Designing a minibinder against a MarR family regulator

The target is a MarR family winged helix-turn-helix transcriptional regulator from Brevibacterium. Its site is mostly helical, mixing nonpolar and aromatic side chains with arginines and polar loop residues.

Target sequence: MGEQHTTAGSSGQPDSSPAPSLGMLAFLAYRQMEMRSMDAVGAAGHTITLSQARLFERVSPEGSRLTELADAAQLTKQSAAYLVDELITAGYLERSRDPKDGRAKLISITDRGFEVIAIARQAEAEVEGEWRIHLGDESFDMLQRLLVELREVTDPFR

The starting design, a 64-residue minibinder: MSEELRESLEQLVRIFREFGMRDEDDLREFARYEAEPFASEFGMDEEELTEIIIEFFLERLGLA

The binder's first two helices and their connecting loop face the target, from M24 and F27 past L50 and R54 to Q74 and Y82. All structures and binding effects here are computed, and however plausible, none has been measured. Each candidate is built on the running best, initially the starting design, and compared with it. Changes are always in the binder, and target residues are identified as such.

1. What happens with E4Q and E34I? The candidate underperforms in silico by a wide margin. Originally, E4 in helix 1 rests against target Y82, while E34 in helix 2 touches target F27 and forms salt bridges with target R31 and R54. Isoleucine cannot pair with those arginines, a plausible cause, but no reliable binding geometry emerges to confirm it.

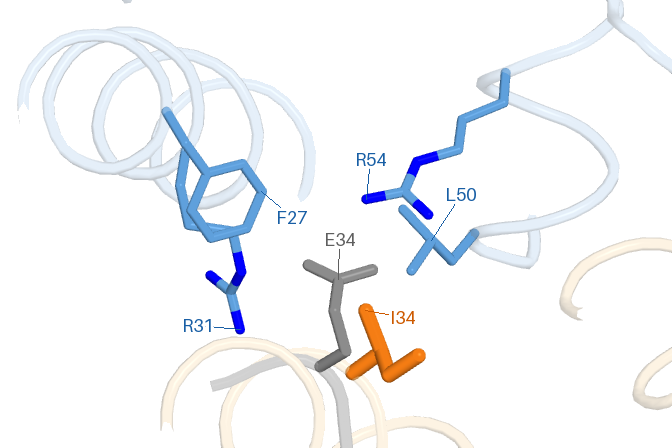
E34I overlaid on the earlier design's pose near target F27, R31, L50 and R54, with the old side chain gray, the new one orange and target residues blue. These views use one predicted model apiece and draw its polar contacts as dashes; a bond that most other predictions lack is treated as absent in the text.

2. How do E4V, R32S and Y33A fare together? This candidate is expected to be a weaker binder. V4 only grazes target Y82, and position 32 has no lasting contact either way. In helix 2, A33 keeps the backbone hydrogen bond to target R31 and lies against it, but loses the tyrosine's packing on target L28, which may account for the decline.

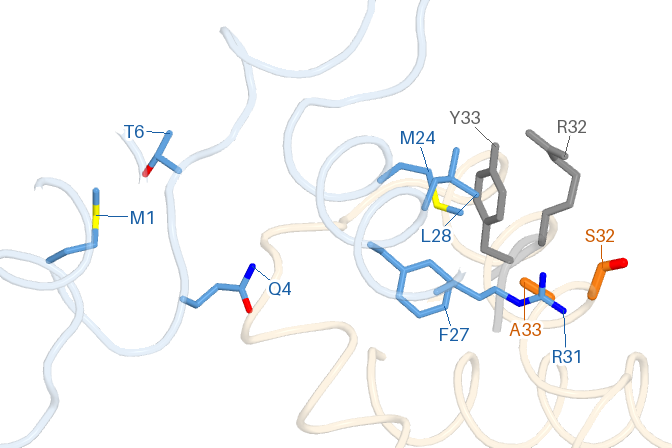
Y33A and R32S with target M24, F27, L28 and R31.

3. What about E24M with F38H? The pair underperforms in silico, and its placement is uncertain. Both sit in helix 2, where E24 makes no regular contact and F38 leans on target L50. The smaller, more polar histidine is probably a poorer partner for leucine.

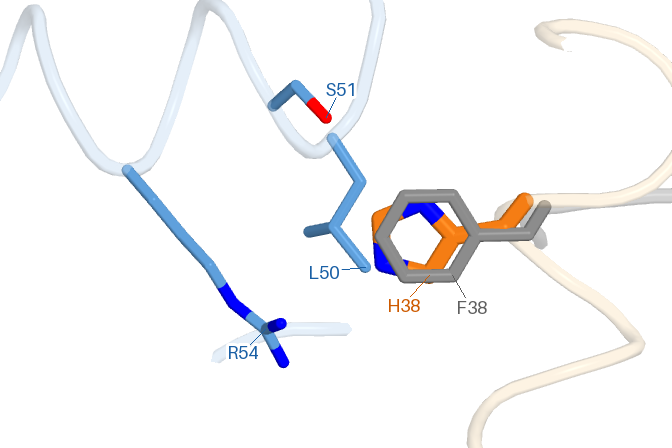
F38H beside target L50, S51 and R54.

4. Where do E4Y, F19I and F30M lead? A much weaker binder is expected, with no dependable pose. In the running best, F19 of helix 1 nestles against target A26, F27 and Y30, and F30 of helix 2 also meets target F27. Removing both rings may undo this aromatic cluster, though the larger side chain at position 4 could contribute.

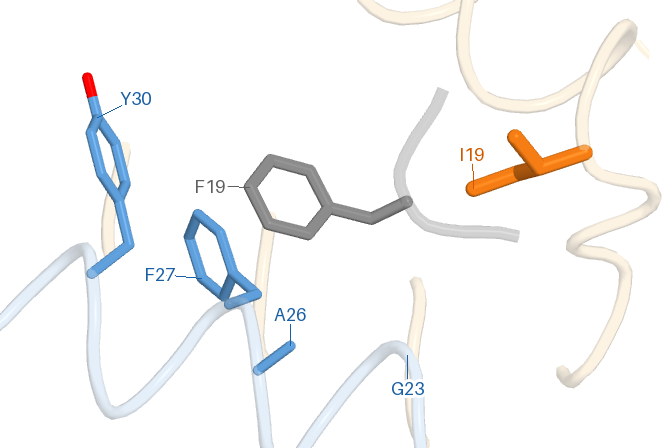
F19I overlaid on the earlier pose, with target G23, A26, F27 and Y30.

5. What comes of M21Q and E36A? The candidate underperforms in silico and cannot be placed with confidence. M21, in the connecting loop, covers target G23, M24 and F27, whereas E36 has no steady partner here. Glutamine offers similar length but brings a polar amide to a greasy patch, making it the likelier cause.

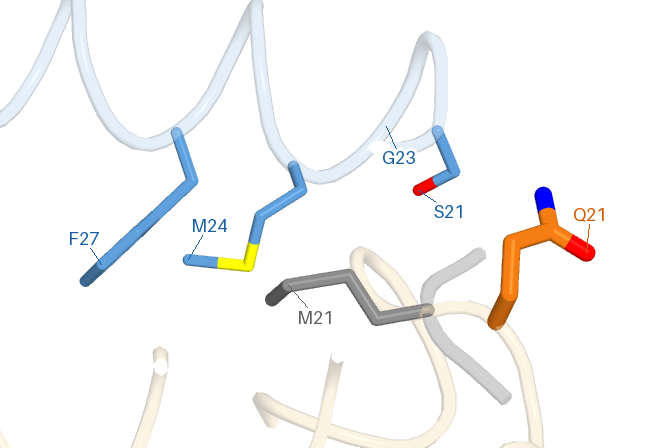
M21Q near target S21, G23, M24 and F27.

6. How does the design respond to D26N, E34P and P37A? It is expected to bind far more weakly, and its pose is unresolved. These helix 2 changes alter D26's hydrogen bond partner for target S21, remove E34's salt bridges and replace the proline touching target L50. A new proline at 34 could also distort the helix.

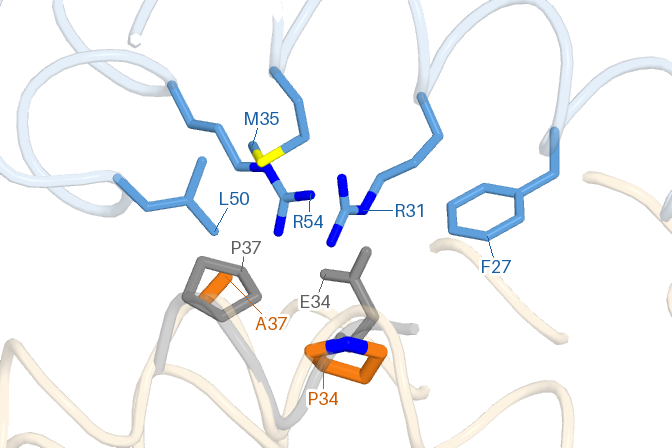
E34P and P37A overlaid on the earlier pose, with target F27, R31, M35, L50 and R54.

7. What do L12Q and F19R do? They underperform heavily in silico, leaving no trustworthy pose. L12 in helix 1 only brushes target R54, so glutamine there might mainly disturb the binder's own packing. Arginine at 19 would bring a charge to target A26, F27 and Y30, where phenylalanine seems better suited.

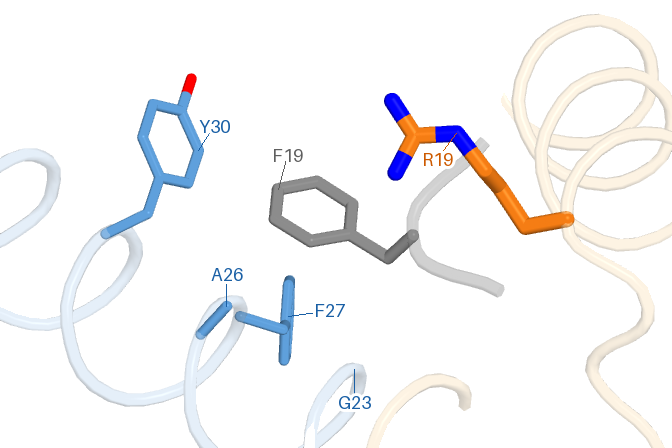
F19R overlaid on the earlier pose, with target G23, A26, F27 and Y30.

8. And L12I with I15S? This is expected to give a weaker binder, whose position is uncertain. I15 in helix 1 lies against target R54, and small, polar serine would offer less packing surface. Branching the side chain at 12 may matter too.

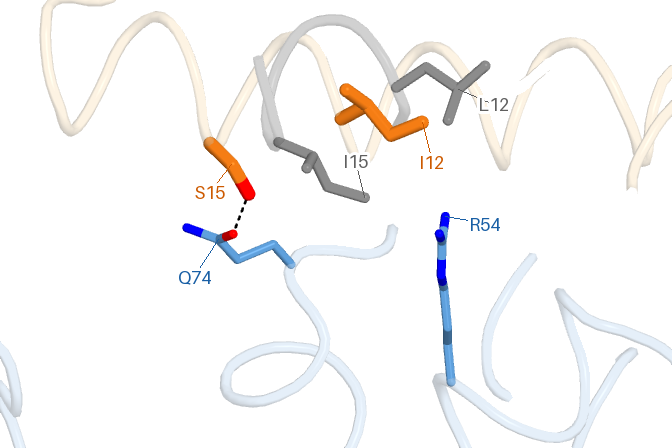
I15S and L12I with target R54 and Q74.

9. What is the effect of R28F alone? The candidate performs about the same in silico. Neither side chain at this helix 2 position engages the target steadily, so the added ring apparently finds nothing useful to cover.

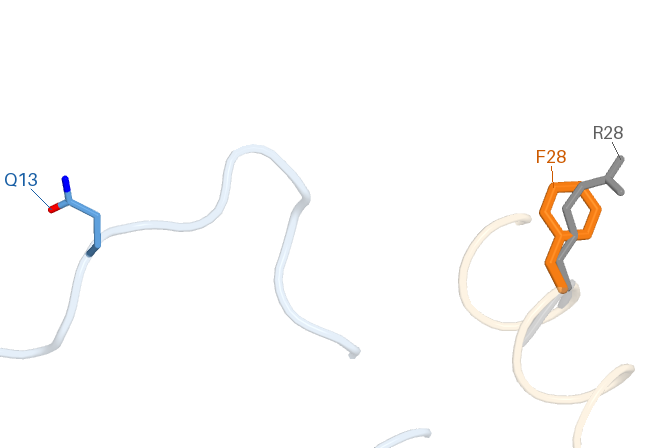
R28F with target Q13.

10. How does E4V fare by itself? Expected binding is essentially unchanged. Valine gives up the glutamate's contact with target Y82, suggesting that this contact is dispensable. The decline in candidate 2 therefore more likely comes from Y33A or R32S.

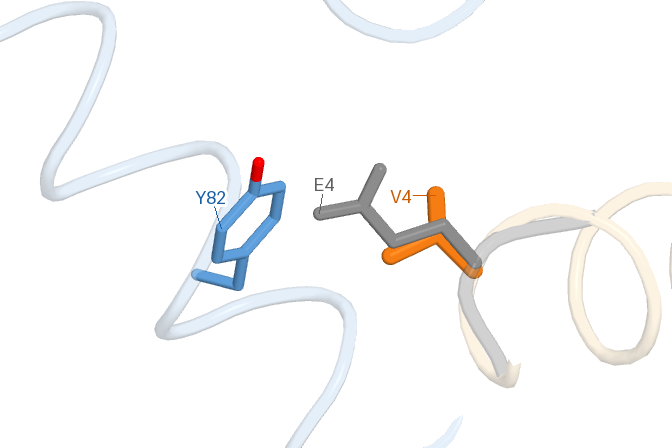
E4V beside target Y82.

11. What follows from Q11Y and L12Y? The candidate is expected to be a far weaker binder and finds no convincing pose. Q11 in helix 1 hydrogen bonds to the backbone of target A73 and rests on target L75. Two bulky neighboring rings could break that bond and crowd the interface.

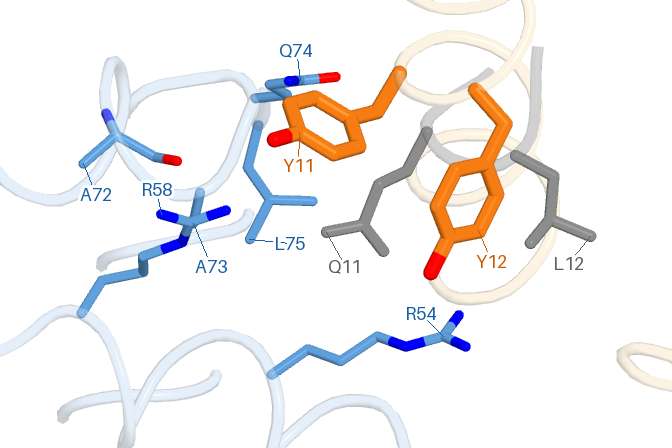
Q11Y and L12Y overlaid on the earlier pose, with target R54, A73, Q74 and L75.

12. What if E29D and E41D shorten two acids in helix 2? In silico, the result is about level with the running best. D29 still touches target M24. D41 keeps target T49 and the hydrogen bond to target L50's backbone but loses those to target S51, while Y33 gains packing on target R31. The lost bonds may be minor or offset. So far, the starting design remains the running best.

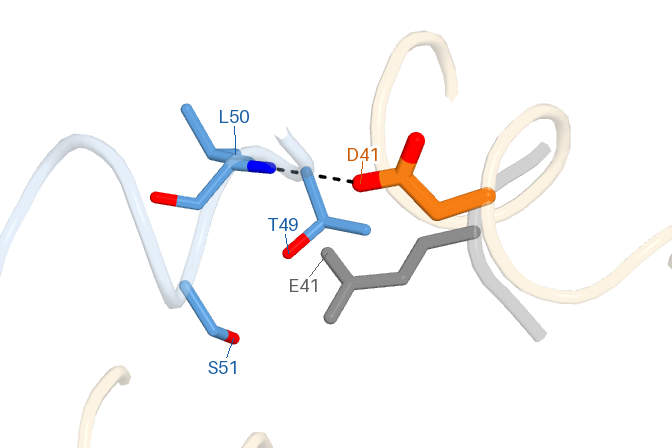
E41D with target T49, L50 and S51.

13. How do I15M and E18G fare? The candidate outperforms in silico by a wide margin and becomes the running best. Where I15 meets only target R54, the longer, flexible methionine also reaches target F27 and Y30. Y33 gains packing on target F27 and R31. Meanwhile, G18 forfeits a hydrogen bond to target Q74, and E34 loses its salt bridge with target R31. Fuller coverage of the aromatic patch plausibly outweighs these losses, though neither change is tested alone.

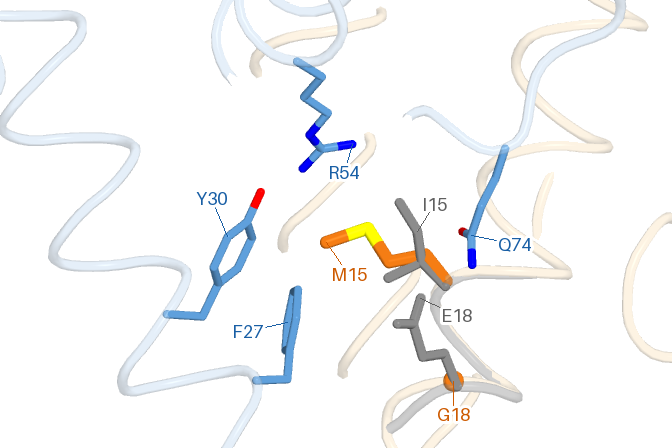
I15M and E18G with target F27, Y30, R54 and Q74.

14. What happens with F19L and D26F? A much weaker binder is expected, without a reliable pose. Leucine lacks the ring that spans target G23, A26, F27 and Y30, and phenylalanine cannot replace D26's hydrogen bond to target S21. Every replacement of F19 fares badly, which suggests that its ring matters, although each comes with other changes.

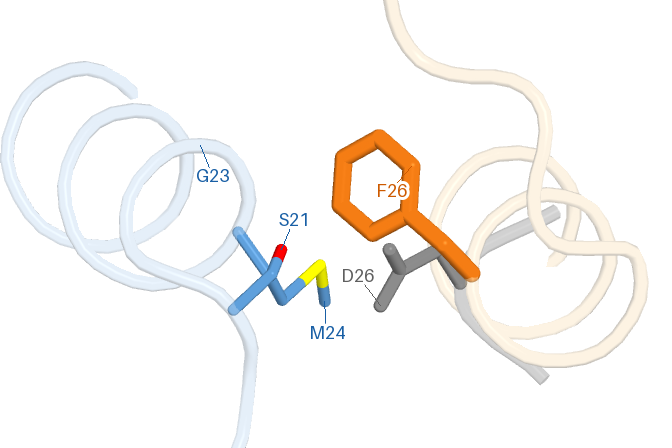
D26F near target S21, G23 and M24.

15. What do E7D and F38Y bring? This candidate is expected to be a stronger binder, and both changes are carried forward. The shorter D7 in helix 1 retains hydrogen bonds to target T76 and S79, shifting its packing from the former to the latter. Y38 still leans on target L50 and adds a hydrogen bond to target R54. Unlike histidine, tyrosine keeps the six-membered ring while extending a hydroxyl, which may explain the gain.

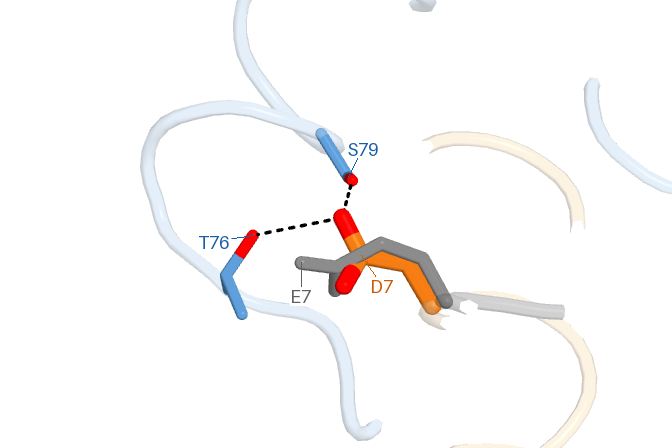
E7D with target T76 and S79.

16. How about E4Q, R14H and L63M? Together they outperform in silico, giving a new running best. By now E4 has no steady contact, but Q4 lies against target S79 and Y82. H14 in helix 1 stays on target Q74, hydrogen bonding to its side chain where arginine uses its backbone, and E41 adds packing on target S51. Loop position 63 makes no lasting contact. Credit cannot be divided, but E4Q's presence here points toward E34I as the problem in candidate 1.

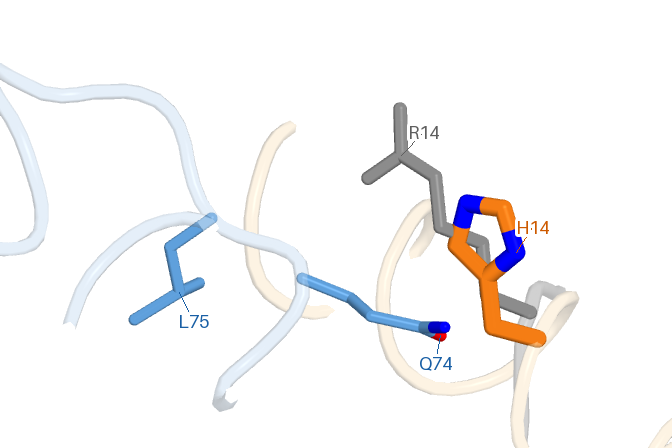
R14H beside target Q74 and L75.

17. What results from D45E and E47A? Binding is expected to stay much the same, and the changes are not kept. These positions, in a loop and helix 3, have no steady target contact before or after.

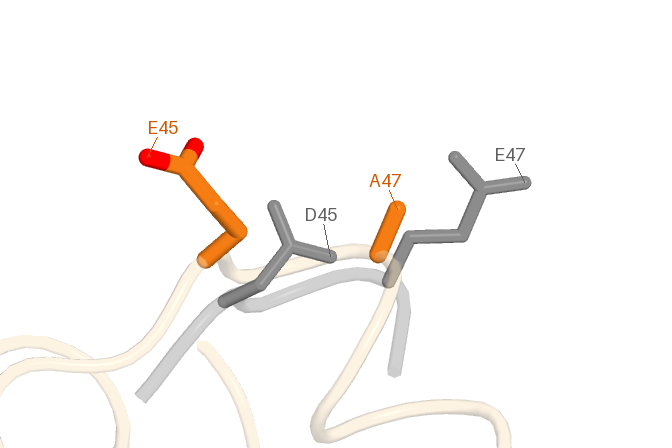
D45E and E47A, with no target residue close enough to draw.

18. What does F57M do? It outperforms the running best in silico and is kept. Neither side chain at this helix 3 position steadily touches the target, so contacts do not explain the gain; altered packing within the binder is one possibility.

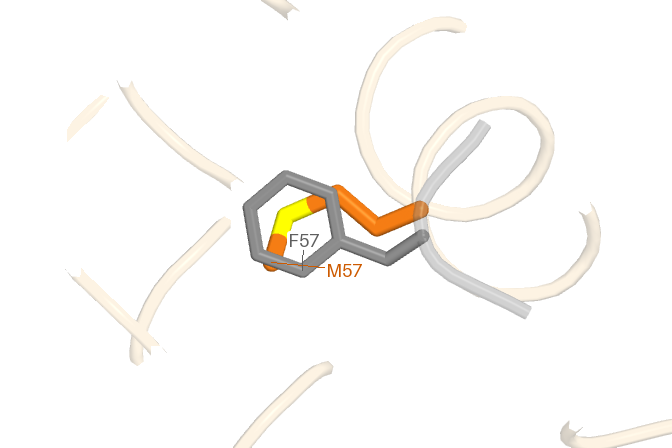
F57M, with no target residue close enough to draw.

The overall best is candidate 18, carrying E4Q, E7D, R14H, I15M, E18G, F38Y, F57M and L63M. It has a confidently predicted interface and is expected to be a far stronger binder than the starting design.

Final sequence: MSEQLRDSLEQLVHMFRGFGMRDEDDLREFARYEAEPYASEFGMDEEELTEIIIEFMLERLGMA

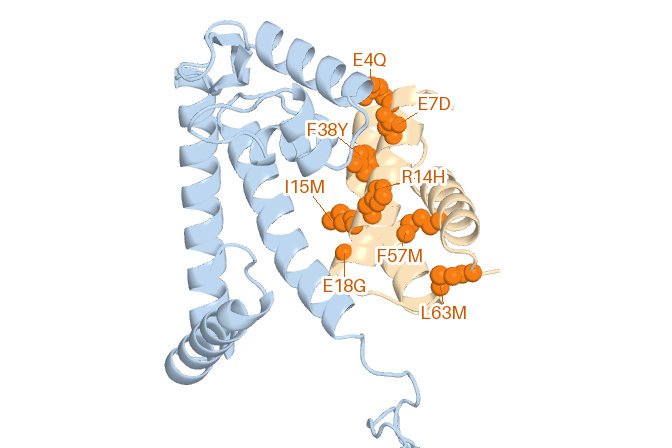
The final complex, with the target pale blue, the binder pale orange and side chains that differ from the start as orange spheres.

The predictions favor broad nonpolar coverage around target F27: methionines at binder positions 15 and 21, and aromatic rings at 19, 30 and 33. Nearby, they favor an acid at 34 for target R54, and tyrosine at 38 to meet both target L50 and R54. Polar side chains complete the modelled interface, with D7 bonding to target T76 and S79, Q11 to target A73, D26 to target S21, and E41 around target L50 and S51. In the final model, S8 also bonds to target S51, and E36 pairs with target R31.

Since most changes come in groups, the cautions are inferences. The predictions argue against replacing F19, putting small or polar side chains at 15 and 21, trimming Y33, removing the charge at 34, or placing bulky rings at 11 and 12.